Student: The target here is RelE from a Clostridia bacterium, the toxin half of the RelBE toxin-antitoxin system and an enzyme that cuts mRNA. The sequence may cover just one domain of it.
Target, RelE: MYKILPLKKKIEKSIRELPPAYRNKLKDAFQEIETSPYYHPTGKISPFKGNLKHLGWHYDLSDNYRIHYEIDEATKEITITYIGPHPKYK
The binder is a nanobody, numbered straight along its chain, and this is the parent sequence to begin with.
Starting binder: QVQLQESGGGLVQPGGSLRLSCAASGDVSSINAIGWYRQSPGKQRELVATIHDNGFRYHVYSVKGRFTISRENAKNAWYLQMNSLKPEDTGVYYCHANLGGGRTSWGQGTQVTVSS

Structure prediction before any mutation:
């Protein structure tokens, strides 16, 4: 079982700034990530690829909002690194 | 749309091996990841292994070292090699595809029975 580590202050601020509809989705999203961080049948989990693969994984709350996270497989710990609108990566 | 068809299931003794295949048709270029799931009697479907189009592979702890997920280049087919089978591995095995944008597809399933 994977476990999300306590959220950093920056992430807690990001959550307070989310539209309520996305904030309401976070409990289920975190549970999906903790249960199966590499693949989920809803199709919302994917790894970053190419130049961005060091960023780890993302969970798509919608077309426009994402959670980014990194996985420490040795400890089964997950660090949430970003919650918010889709960043501009090119 | 993507259609998935599993094959390779059957009856096998404990310690035996099977190789499951998942063949894809339709808009196969949209597939960015494949997961194998299984459903034992009276239980919910559970992830067994996954392979992503960047080459990342993951196997759940209960099958690690015994099962290997792989992809056949140029055939749009994926495999689950299952070695050292145990009665606990009995169930219906399903192929699942992530297609991007939250779109997904399930196969119909293939029965694997591990029994003396």
């Amino acid at each position: 079982m994977y476990k999300i580590l306590p959220l950093k202050k920056k992430i807690e601020k990001s959550i307070r700034e989310l539209p309520p509809a996305y904030r309401n989705k976070l409990k289920d999203a975190f549970q999906e990530i903790e249960t199966s961080p590499y693949y989920h049948p809803t199709g919302k989990i994917s790894p970053f690829k190419g130049n961005l693969k060091h960023l780890g994984w993302h969970y798509d709350l919608s077309d426009n909002y994402r959670i980014h996270y990194e996985i420490d497989e040795a400890t089964k710990e997950i660090t949430i690194t970003y919650i918010g609108p889709h960043p501009k990566y090119k | 749309q993507v259609q998935l068809q599993e094959s390779g299931g059957g009856l096998v003794q404990p310690g035996g091996s099977l190789r499951l295949s998942c063949a894809a048709s339709g808009d196969v270029s949209s597939i960015n990841a494949i997961g194998w799931y299984r459903q034992s009697p009276g239980k919910q479907r559970e992830l067994v292994a996954t392979i992503h189009d960047n080459g990342f592979r993951y196997h759940v702890y209960s099958v690690k070292g015994r099962f290997t997920i792989s992809r056949e280049n140029a055939k749009n087919a994926w495999y689950l090699q299952m070695n050292s089978l145990k009665p606990e591995d009995t169930g219906v095995y399903y192929c699942h595809a992530n297609l991007g944008g939250g779109r997904t597809s399930w196969g119909q399933g293939t029965q694997v029975t591990v029994s003396s």
Where on RelE does it sit?

Tutor: Mostly around two neighbouring target tyrosines, Y38 and Y39, with the loop H40 to K44 on one side and the strand residues P47 and W57 on another. The binder's F56 and H52, in CDR2, cover W57, and its D53 forms a salt bridge with the target's K49. From CDR3, H96 and N98 hydrogen-bond to Y39. Nothing here has been measured: the structures and the binding effects are all computed predictions.

Student: Let me begin in CDR2, with F56 on the target's Y38 and W57. How would binding shift if the binder took on F56I?

Tutor: It would probably weaken, and by a lot. I56 still touches W57 but trades Y38 for P47, and N98 in CDR3 loses both of its hydrogen bonds to Y39. A likely reason is that isoleucine has no aromatic ring to offer Y38 and W57. The parent sequence stays as it is.

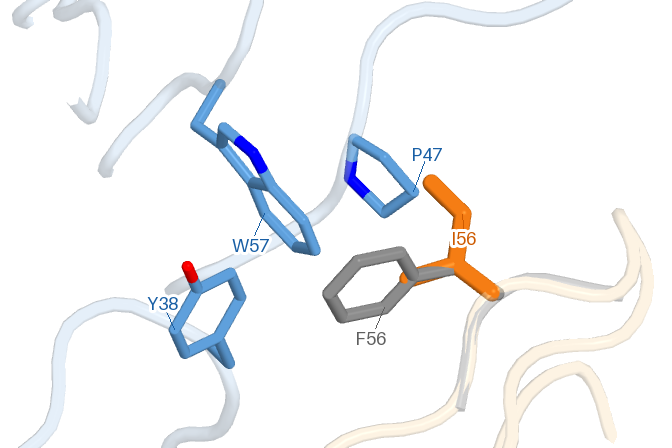
F56I, with the old side chain in gray, the new one in orange and the target's Y38, P47 and W57 in blue. In every panel, a dashed line is a polar contact in that particular model; the text goes by what most predictions agree on, which may be fewer bonds.

Student: The next candidate has four edits: G35W in CDR1, N54E in CDR2, and H96Y and A97Y in CDR3. What's their likely effect?

Tutor: Likely a large loss in binding. The model finds no dependable placement for this variant, so there are no new contacts to compare. In the parent sequence, G35 makes a backbone hydrogen bond to the target's Y39, and H96 hydrogen-bonds to Y39 and P41 while packing against both. N54 and A97 are only marginally in contact. Swapping tiny glycine for bulky tryptophan may crowd Y39, but four edits at once leave the blame unassigned. None is carried forward.

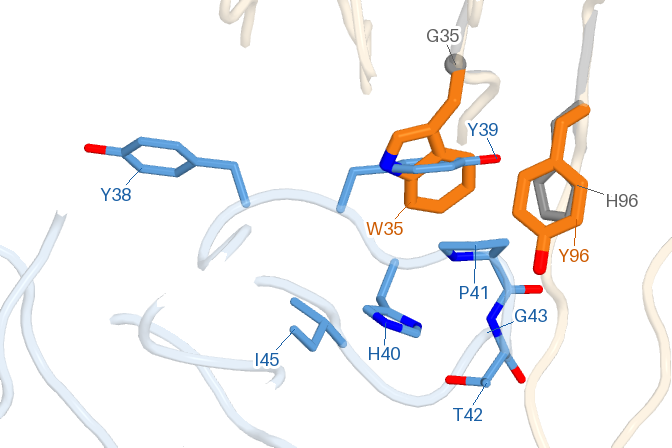
G35W and H96Y, laid onto the earlier design's pose, near the target's Y38, Y39, H40, P41, T42, G43 and I45.

Student: Back to F56, this time with leucine. F56L: keep or toss, binding-wise?

Tutor: Toss; binding is predicted to worsen greatly. L56 still reaches both Y38 and W57, so the direct contacts look much the same on paper. Elsewhere, N98 keeps its backbone hydrogen bond to Y39 but loses its other one. Leucine is greasy but not aromatic, which is the shortcoming it shares with isoleucine and perhaps the reason both fare badly. F56 remains.

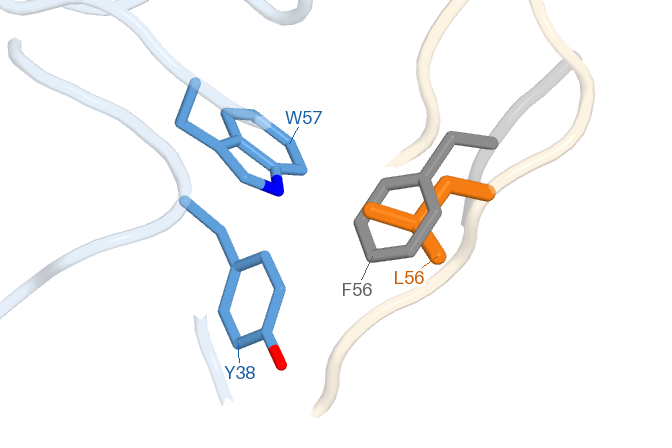
F56L beside the target's Y38 and W57.

Student: Now a very small change in CDR1, where G35 meets the target's Y39 through its backbone. Is the G35A variant predicted to strengthen or weaken binding?

Tutor: Predicted to strengthen it. A35 gives up the backbone hydrogen bond and instead packs its side chain against Y39. The framework residue L47 loses its own contact with Y39 in the process. The inference is that a small nonpolar group against the tyrosine is worth more than what is lost. G35A joins the parent sequence.

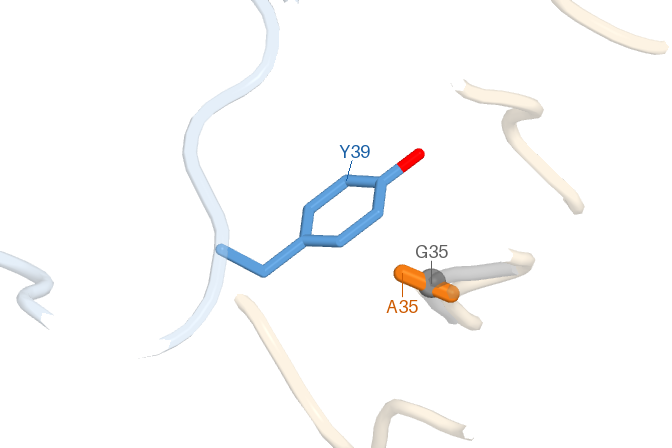
G35A against the target's Y39.

Student: With A35 in place, a candidate brings N54T and Y58W in CDR2 plus N98Y and T104S in CDR3. How would binding shift?

Tutor: It would likely weaken severely. Again the modelling gives no pose worth trusting, so only the old contacts can be read. N98 matters most among them: its backbone hydrogen-bonds to Y39, and its side chain packs there and hydrogen-bonds to the backbone of the target's I45. Y58 packs on Y38, T104 on T42, and N54 makes only slight contact. Tyrosine cannot supply asparagine's amide group, which may hurt at position 98, though the edits can't be separated. All four are dropped.

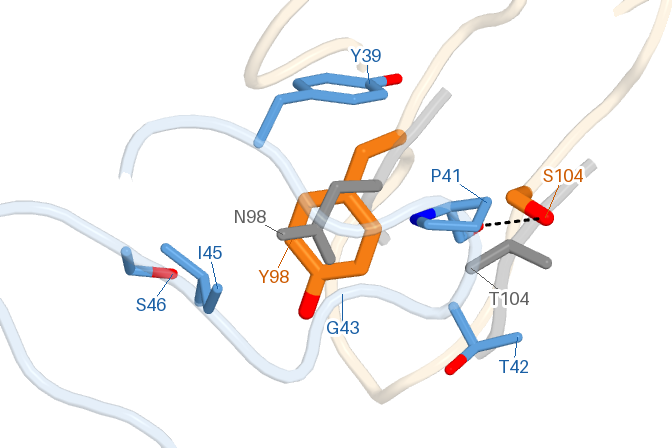
N98Y and T104S near the target's Y39, P41, T42, G43, I45 and S46.

Student: What's the likely effect of I34N in CDR1 together with Y58A in CDR2? I34 only grazes Y39, while Y58 lies on Y38.

Tutor: Likely a loss in binding, though a more moderate one. N34 grazes Y39 just as isoleucine did, and A58 still touches Y38, but with a far smaller side chain. L47 regains Y39, Y37 loses P41, and the binder's K64 ends up near the target's K76, a pairing of like charges. Losing the aromatic ring at 58 is a plausible cause, but I34N came along with it. The parent sequence is unchanged.

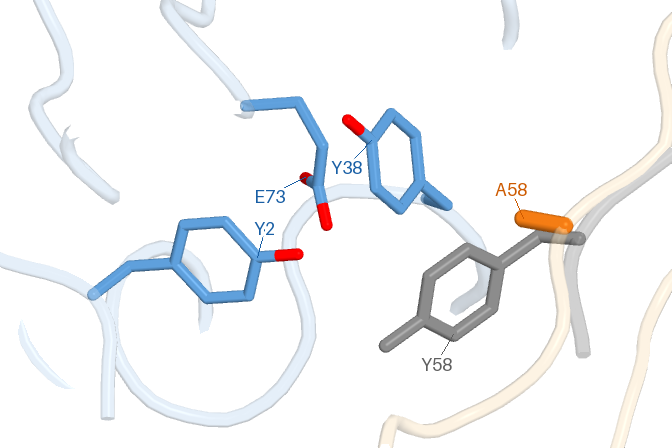
Y58A near the target's Y2, Y38 and E73.

Student: A35T: keep or toss, binding-wise? It's one edit, at the alanine that packs on Y39.

Tutor: Toss; a large drop in binding is predicted. The model can't place this variant reliably, so what T35 would touch is unknown. Threonine is larger than alanine and carries a polar hydroxyl, and either trait could be unwelcome against Y39. A35 stays.

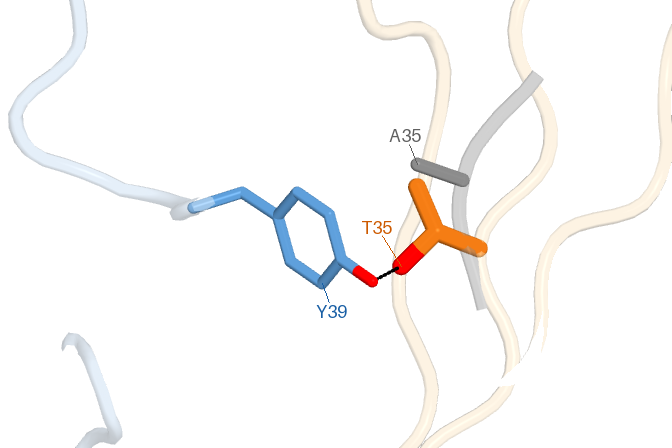
A35T against the target's Y39.

Student: Next, N32G and A35G in CDR1, R57T in CDR2 and T104S in CDR3. Is this variant predicted to strengthen or weaken binding?

Tutor: Predicted to weaken it, and strongly. Some contacts actually increase: G35 makes a backbone hydrogen bond to Y39, S104 stays on T42 and adds a hydrogen bond to P41's backbone, and N98 reaches G43's backbone. On the other side, A35's packing goes, N32's slight touch on K49 goes, and Y37 leaves P41. Position 57 has no steady contact before or after. Losing alanine's methyl group fits the direction, but the contacts don't explain so large a drop. Nothing is kept.

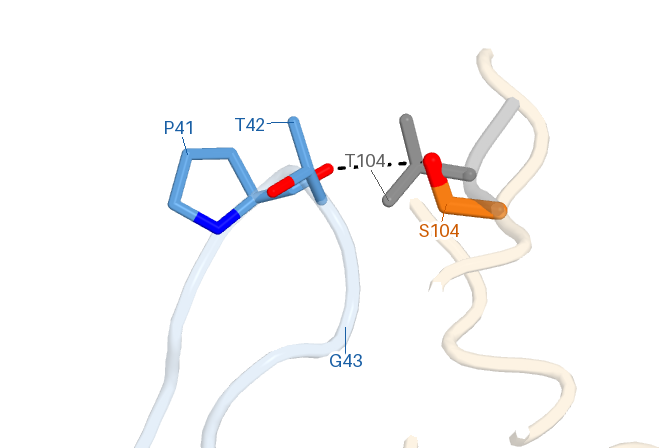
T104S near the target's P41, T42 and G43.

Student: G102, in CDR3, barely meets the target's T42 and G43. How would binding shift with G102Y there and Y58L in CDR2?

Tutor: It would probably weaken, again by a wide margin. That is surprising, because Y102 packs on K44, D60 and S62 and hydrogen-bonds to the backbones of S62 and D63. L58 still touches Y38, but without an aromatic ring, which may be part of the cost. The contacts alone don't settle it, and neither edit is tested by itself. Both are left out.

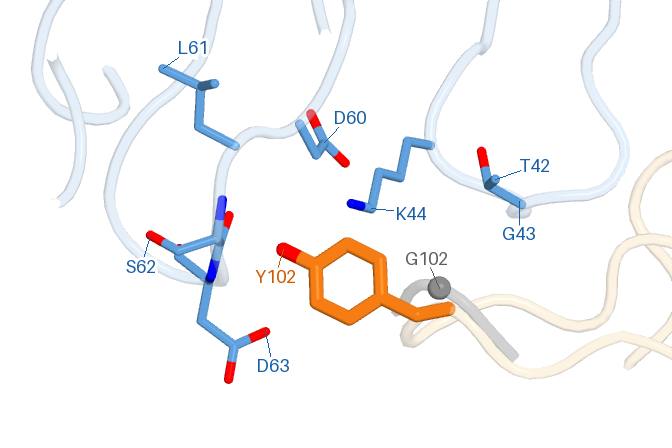
G102Y near the target's T42, G43, K44, D60, L61, S62 and D63.

Student: Same two positions, different residues: Y58F and G102R. What's the likely effect?

Tutor: Likely a gain in binding. F58 keeps the packing on Y38. R102 forms salt bridges with D60 and D63, packs on G43, K44, S62 and D63, and hydrogen-bonds to S62's backbone. A positive arginine facing two acidic residues is a sensible explanation, though the pair is tested together and F58 may contribute. Both edits enter the parent sequence.

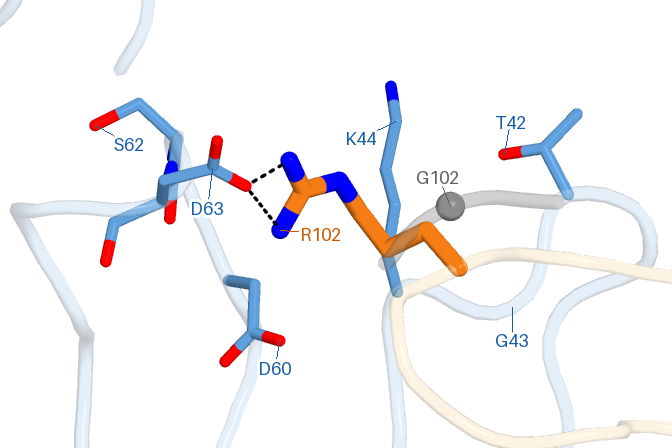
G102R near the target's T42, G43, K44, D60, S62 and D63.

Student: H52 in CDR2 hydrogen-bonds to Y38's backbone and packs on P47 and W57. H52K: keep or toss, binding-wise?

Tutor: Toss; binding is expected to worsen sharply. No trustworthy pose comes out, so K52's contacts are unknown. Lysine lacks histidine's aromatic ring, which probably makes it a poorer partner for W57. H52 stays.

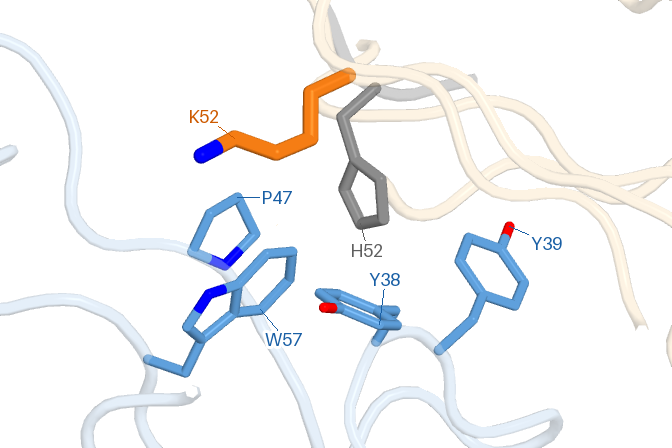
H52K near the target's Y38, Y39, P47 and W57.

Student: Here's a broader candidate: F56R and F58L in CDR2, H96N and A97S in CDR3. Is it predicted to strengthen or weaken binding?

Tutor: Predicted to weaken it greatly, with the binder's position left unresolved by the model. The parent residues at stake are F56 on Y38 and W57, F58 on Y38, and H96 with its hydrogen bonds and packing at Y39 and P41; A97 only brushes Y39. Three aromatic side chains disappear at once, which likely matters, but no single edit can be held responsible. The parent sequence stands.

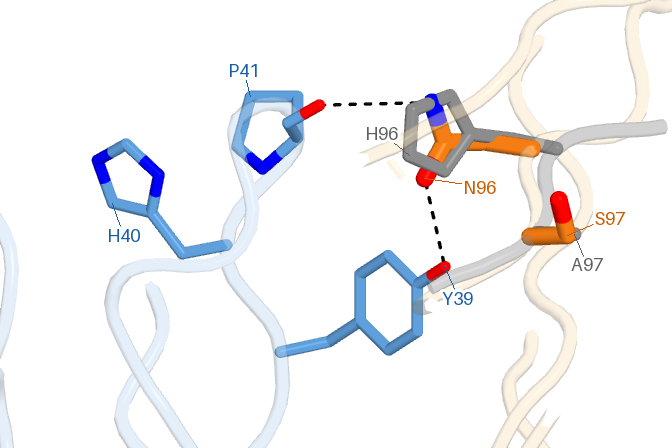
H96N and A97S near the target's Y39, H40 and P41.

Student: How would binding shift if F58 went back to tyrosine, F58Y, with G100K added in CDR3?

Tutor: It would probably not shift. Y58 packs on Y38 as F58 does, and position 100 has no steady target contact with either residue. Nearby, N98 gains a hydrogen bond to H40's backbone, while R102 adds packing on D60 but loses K44 and S62. Both residues at 58 are aromatic, which may be why they look interchangeable. Neither edit is adopted.

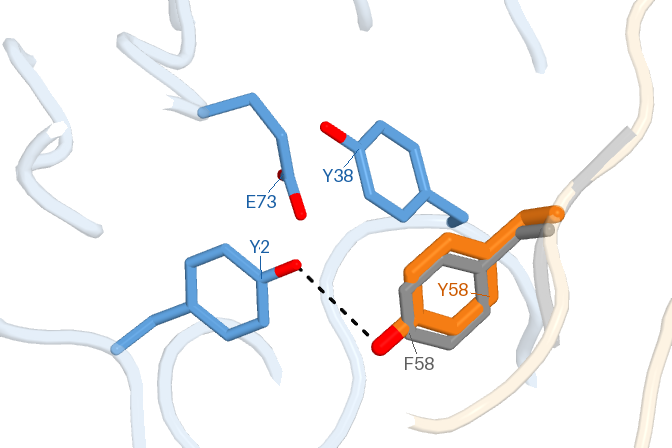
F58Y near the target's Y2, Y38 and E73.

Student: What's the likely effect of I34V in CDR1 with the same G100K?

Tutor: Likely no real change. V34 brushes Y39 as lightly as I34 does, and K100 again touches nothing steadily. The other shifts are mixed: Y37 regains P41 and N98 reaches H40's backbone, while L47 leaves Y39 and R102 loses its hydrogen bond to S62's backbone. Valine is nearly the same kind of side chain as isoleucine, so a flat result is reasonable. The parent sequence holds.

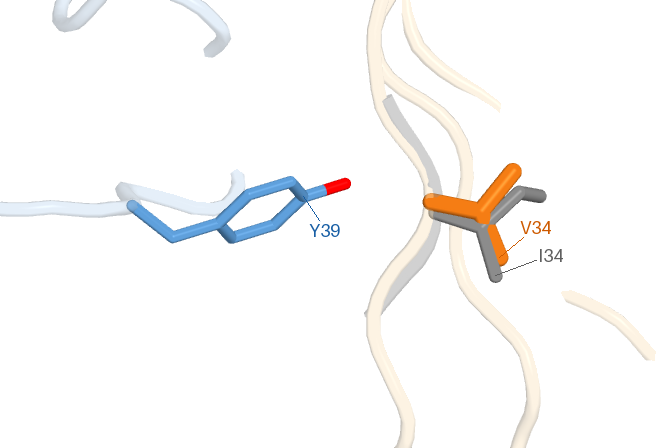
I34V, from the candidate that also has G100K, near the target's Y39.

Student: And I34V alone: keep or toss, binding-wise?

Tutor: Either; predicted binding is about the same. The faint touch on Y39 persists and no other contact changes. One small greasy residue replaces another at the edge of the interface. The edit isn't carried forward.

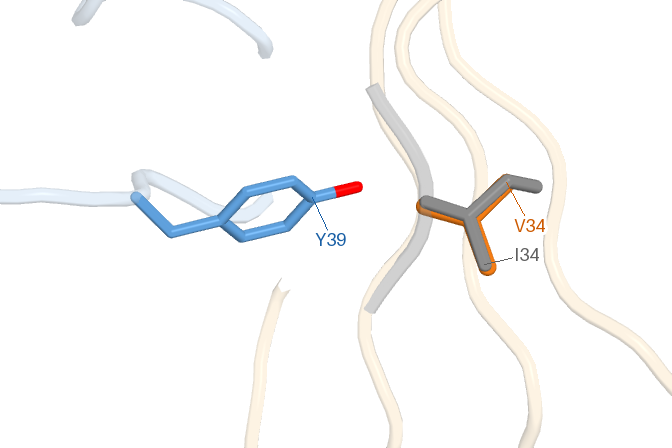
I34V as a single edit, near the target's Y39.

Student: Now I34V and G100K return with two more, N54T in CDR2 and T104Y in CDR3. Is this variant predicted to strengthen or weaken binding?

Tutor: Predicted to strengthen it. T54 now packs on K49, where N54 only skimmed P47 and F48. Y104 stays on T42, with a larger side chain than threonine's. N98 swaps one of its hydrogen bonds to Y39 for one to H40's backbone, and R102 packs on D60 while giving up K44. Since I34V and G100K made no difference as a pair, the gain probably depends on N54T, T104Y or both. All four edits join the parent sequence.

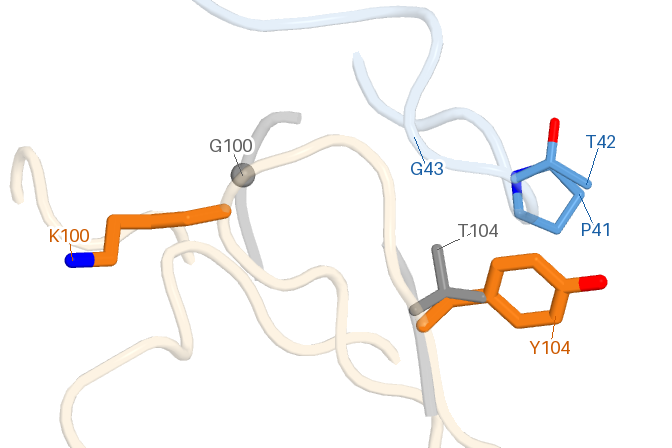
T104Y and G100K near the target's P41, T42 and G43.

Student: How would binding shift if the binder took on F58V?

Tutor: It would likely weaken, by a clear but not drastic amount. V58 still touches Y38, so the contact survives in name. What goes is the aromatic ring, the probable reason for the loss. F58 stays.

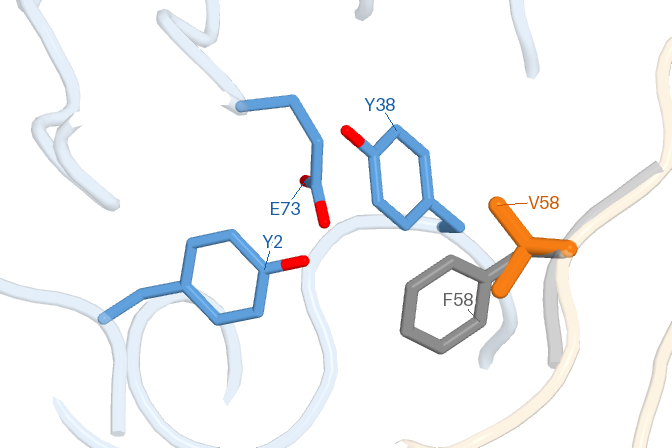
F58V near the target's Y2, Y38 and E73.

Student: So which sequence comes out on top overall?

Tutor: The one carrying I34V, G35A, N54T, Y58F, G100K, G102R and T104Y. It is predicted to bind far better than the starting nanobody, though whether it really binds is unknown.
Best predicted design: QVQLQESGGGLVQPGGSLRLSCAASGDVSSINAVAWYRQSPGKQRELVATIHDTGFRFHVYSVKGRFTISRENAKNAWYLQMNSLKPEDTGVYYCHANLKGRRYSWGQGTQVTVSS

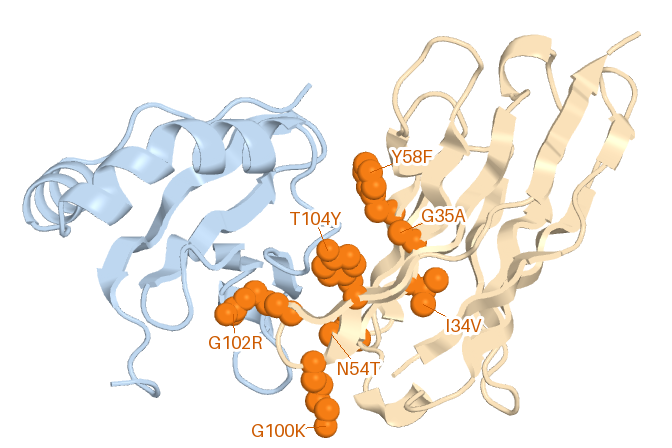
The whole final complex, with the target in pale blue, the binder in pale orange and the side chains that differ from the start as orange spheres.

Student: What does this target want from a binder, then?

Tutor: The predictions favor aromatic side chains in CDR2 over the target's Y38 and W57. Position 56 wants phenylalanine: isoleucine and leucine each cost a great deal alone. Position 58 takes phenylalanine or tyrosine about equally, while valine alone is worse, and alanine, leucine and tryptophan appear only in mixed candidates that lose. H52 is best left alone, at least as far as lysine goes.

Against Y39, position 35 wants something small and nonpolar. Alanine beats glycine, and threonine is much worse. Position 34 accepts isoleucine or valine.

In CDR3, the predictions favor a positive arginine at 102, facing D60 and D63, though it arrived with Y58F. Tyrosine there sits in a losing pair. Threonine at 54 and tyrosine at 104 look helpful together, with their shares unknown. H96 and N98 hold Y39 and its neighbours through hydrogen bonds, and every candidate that replaces either one loses, but always alongside other edits, so keeping them is the cautious choice. The D53 salt bridge with K49 is never tested.

What to avoid is trading an aromatic residue for an aliphatic one over Y38 and W57, or putting size or polarity at 35. It's also unwise to judge by contacts alone: F56L keeps its direct contacts, and the G102Y candidate gains several, yet both are predicted to bind far worse.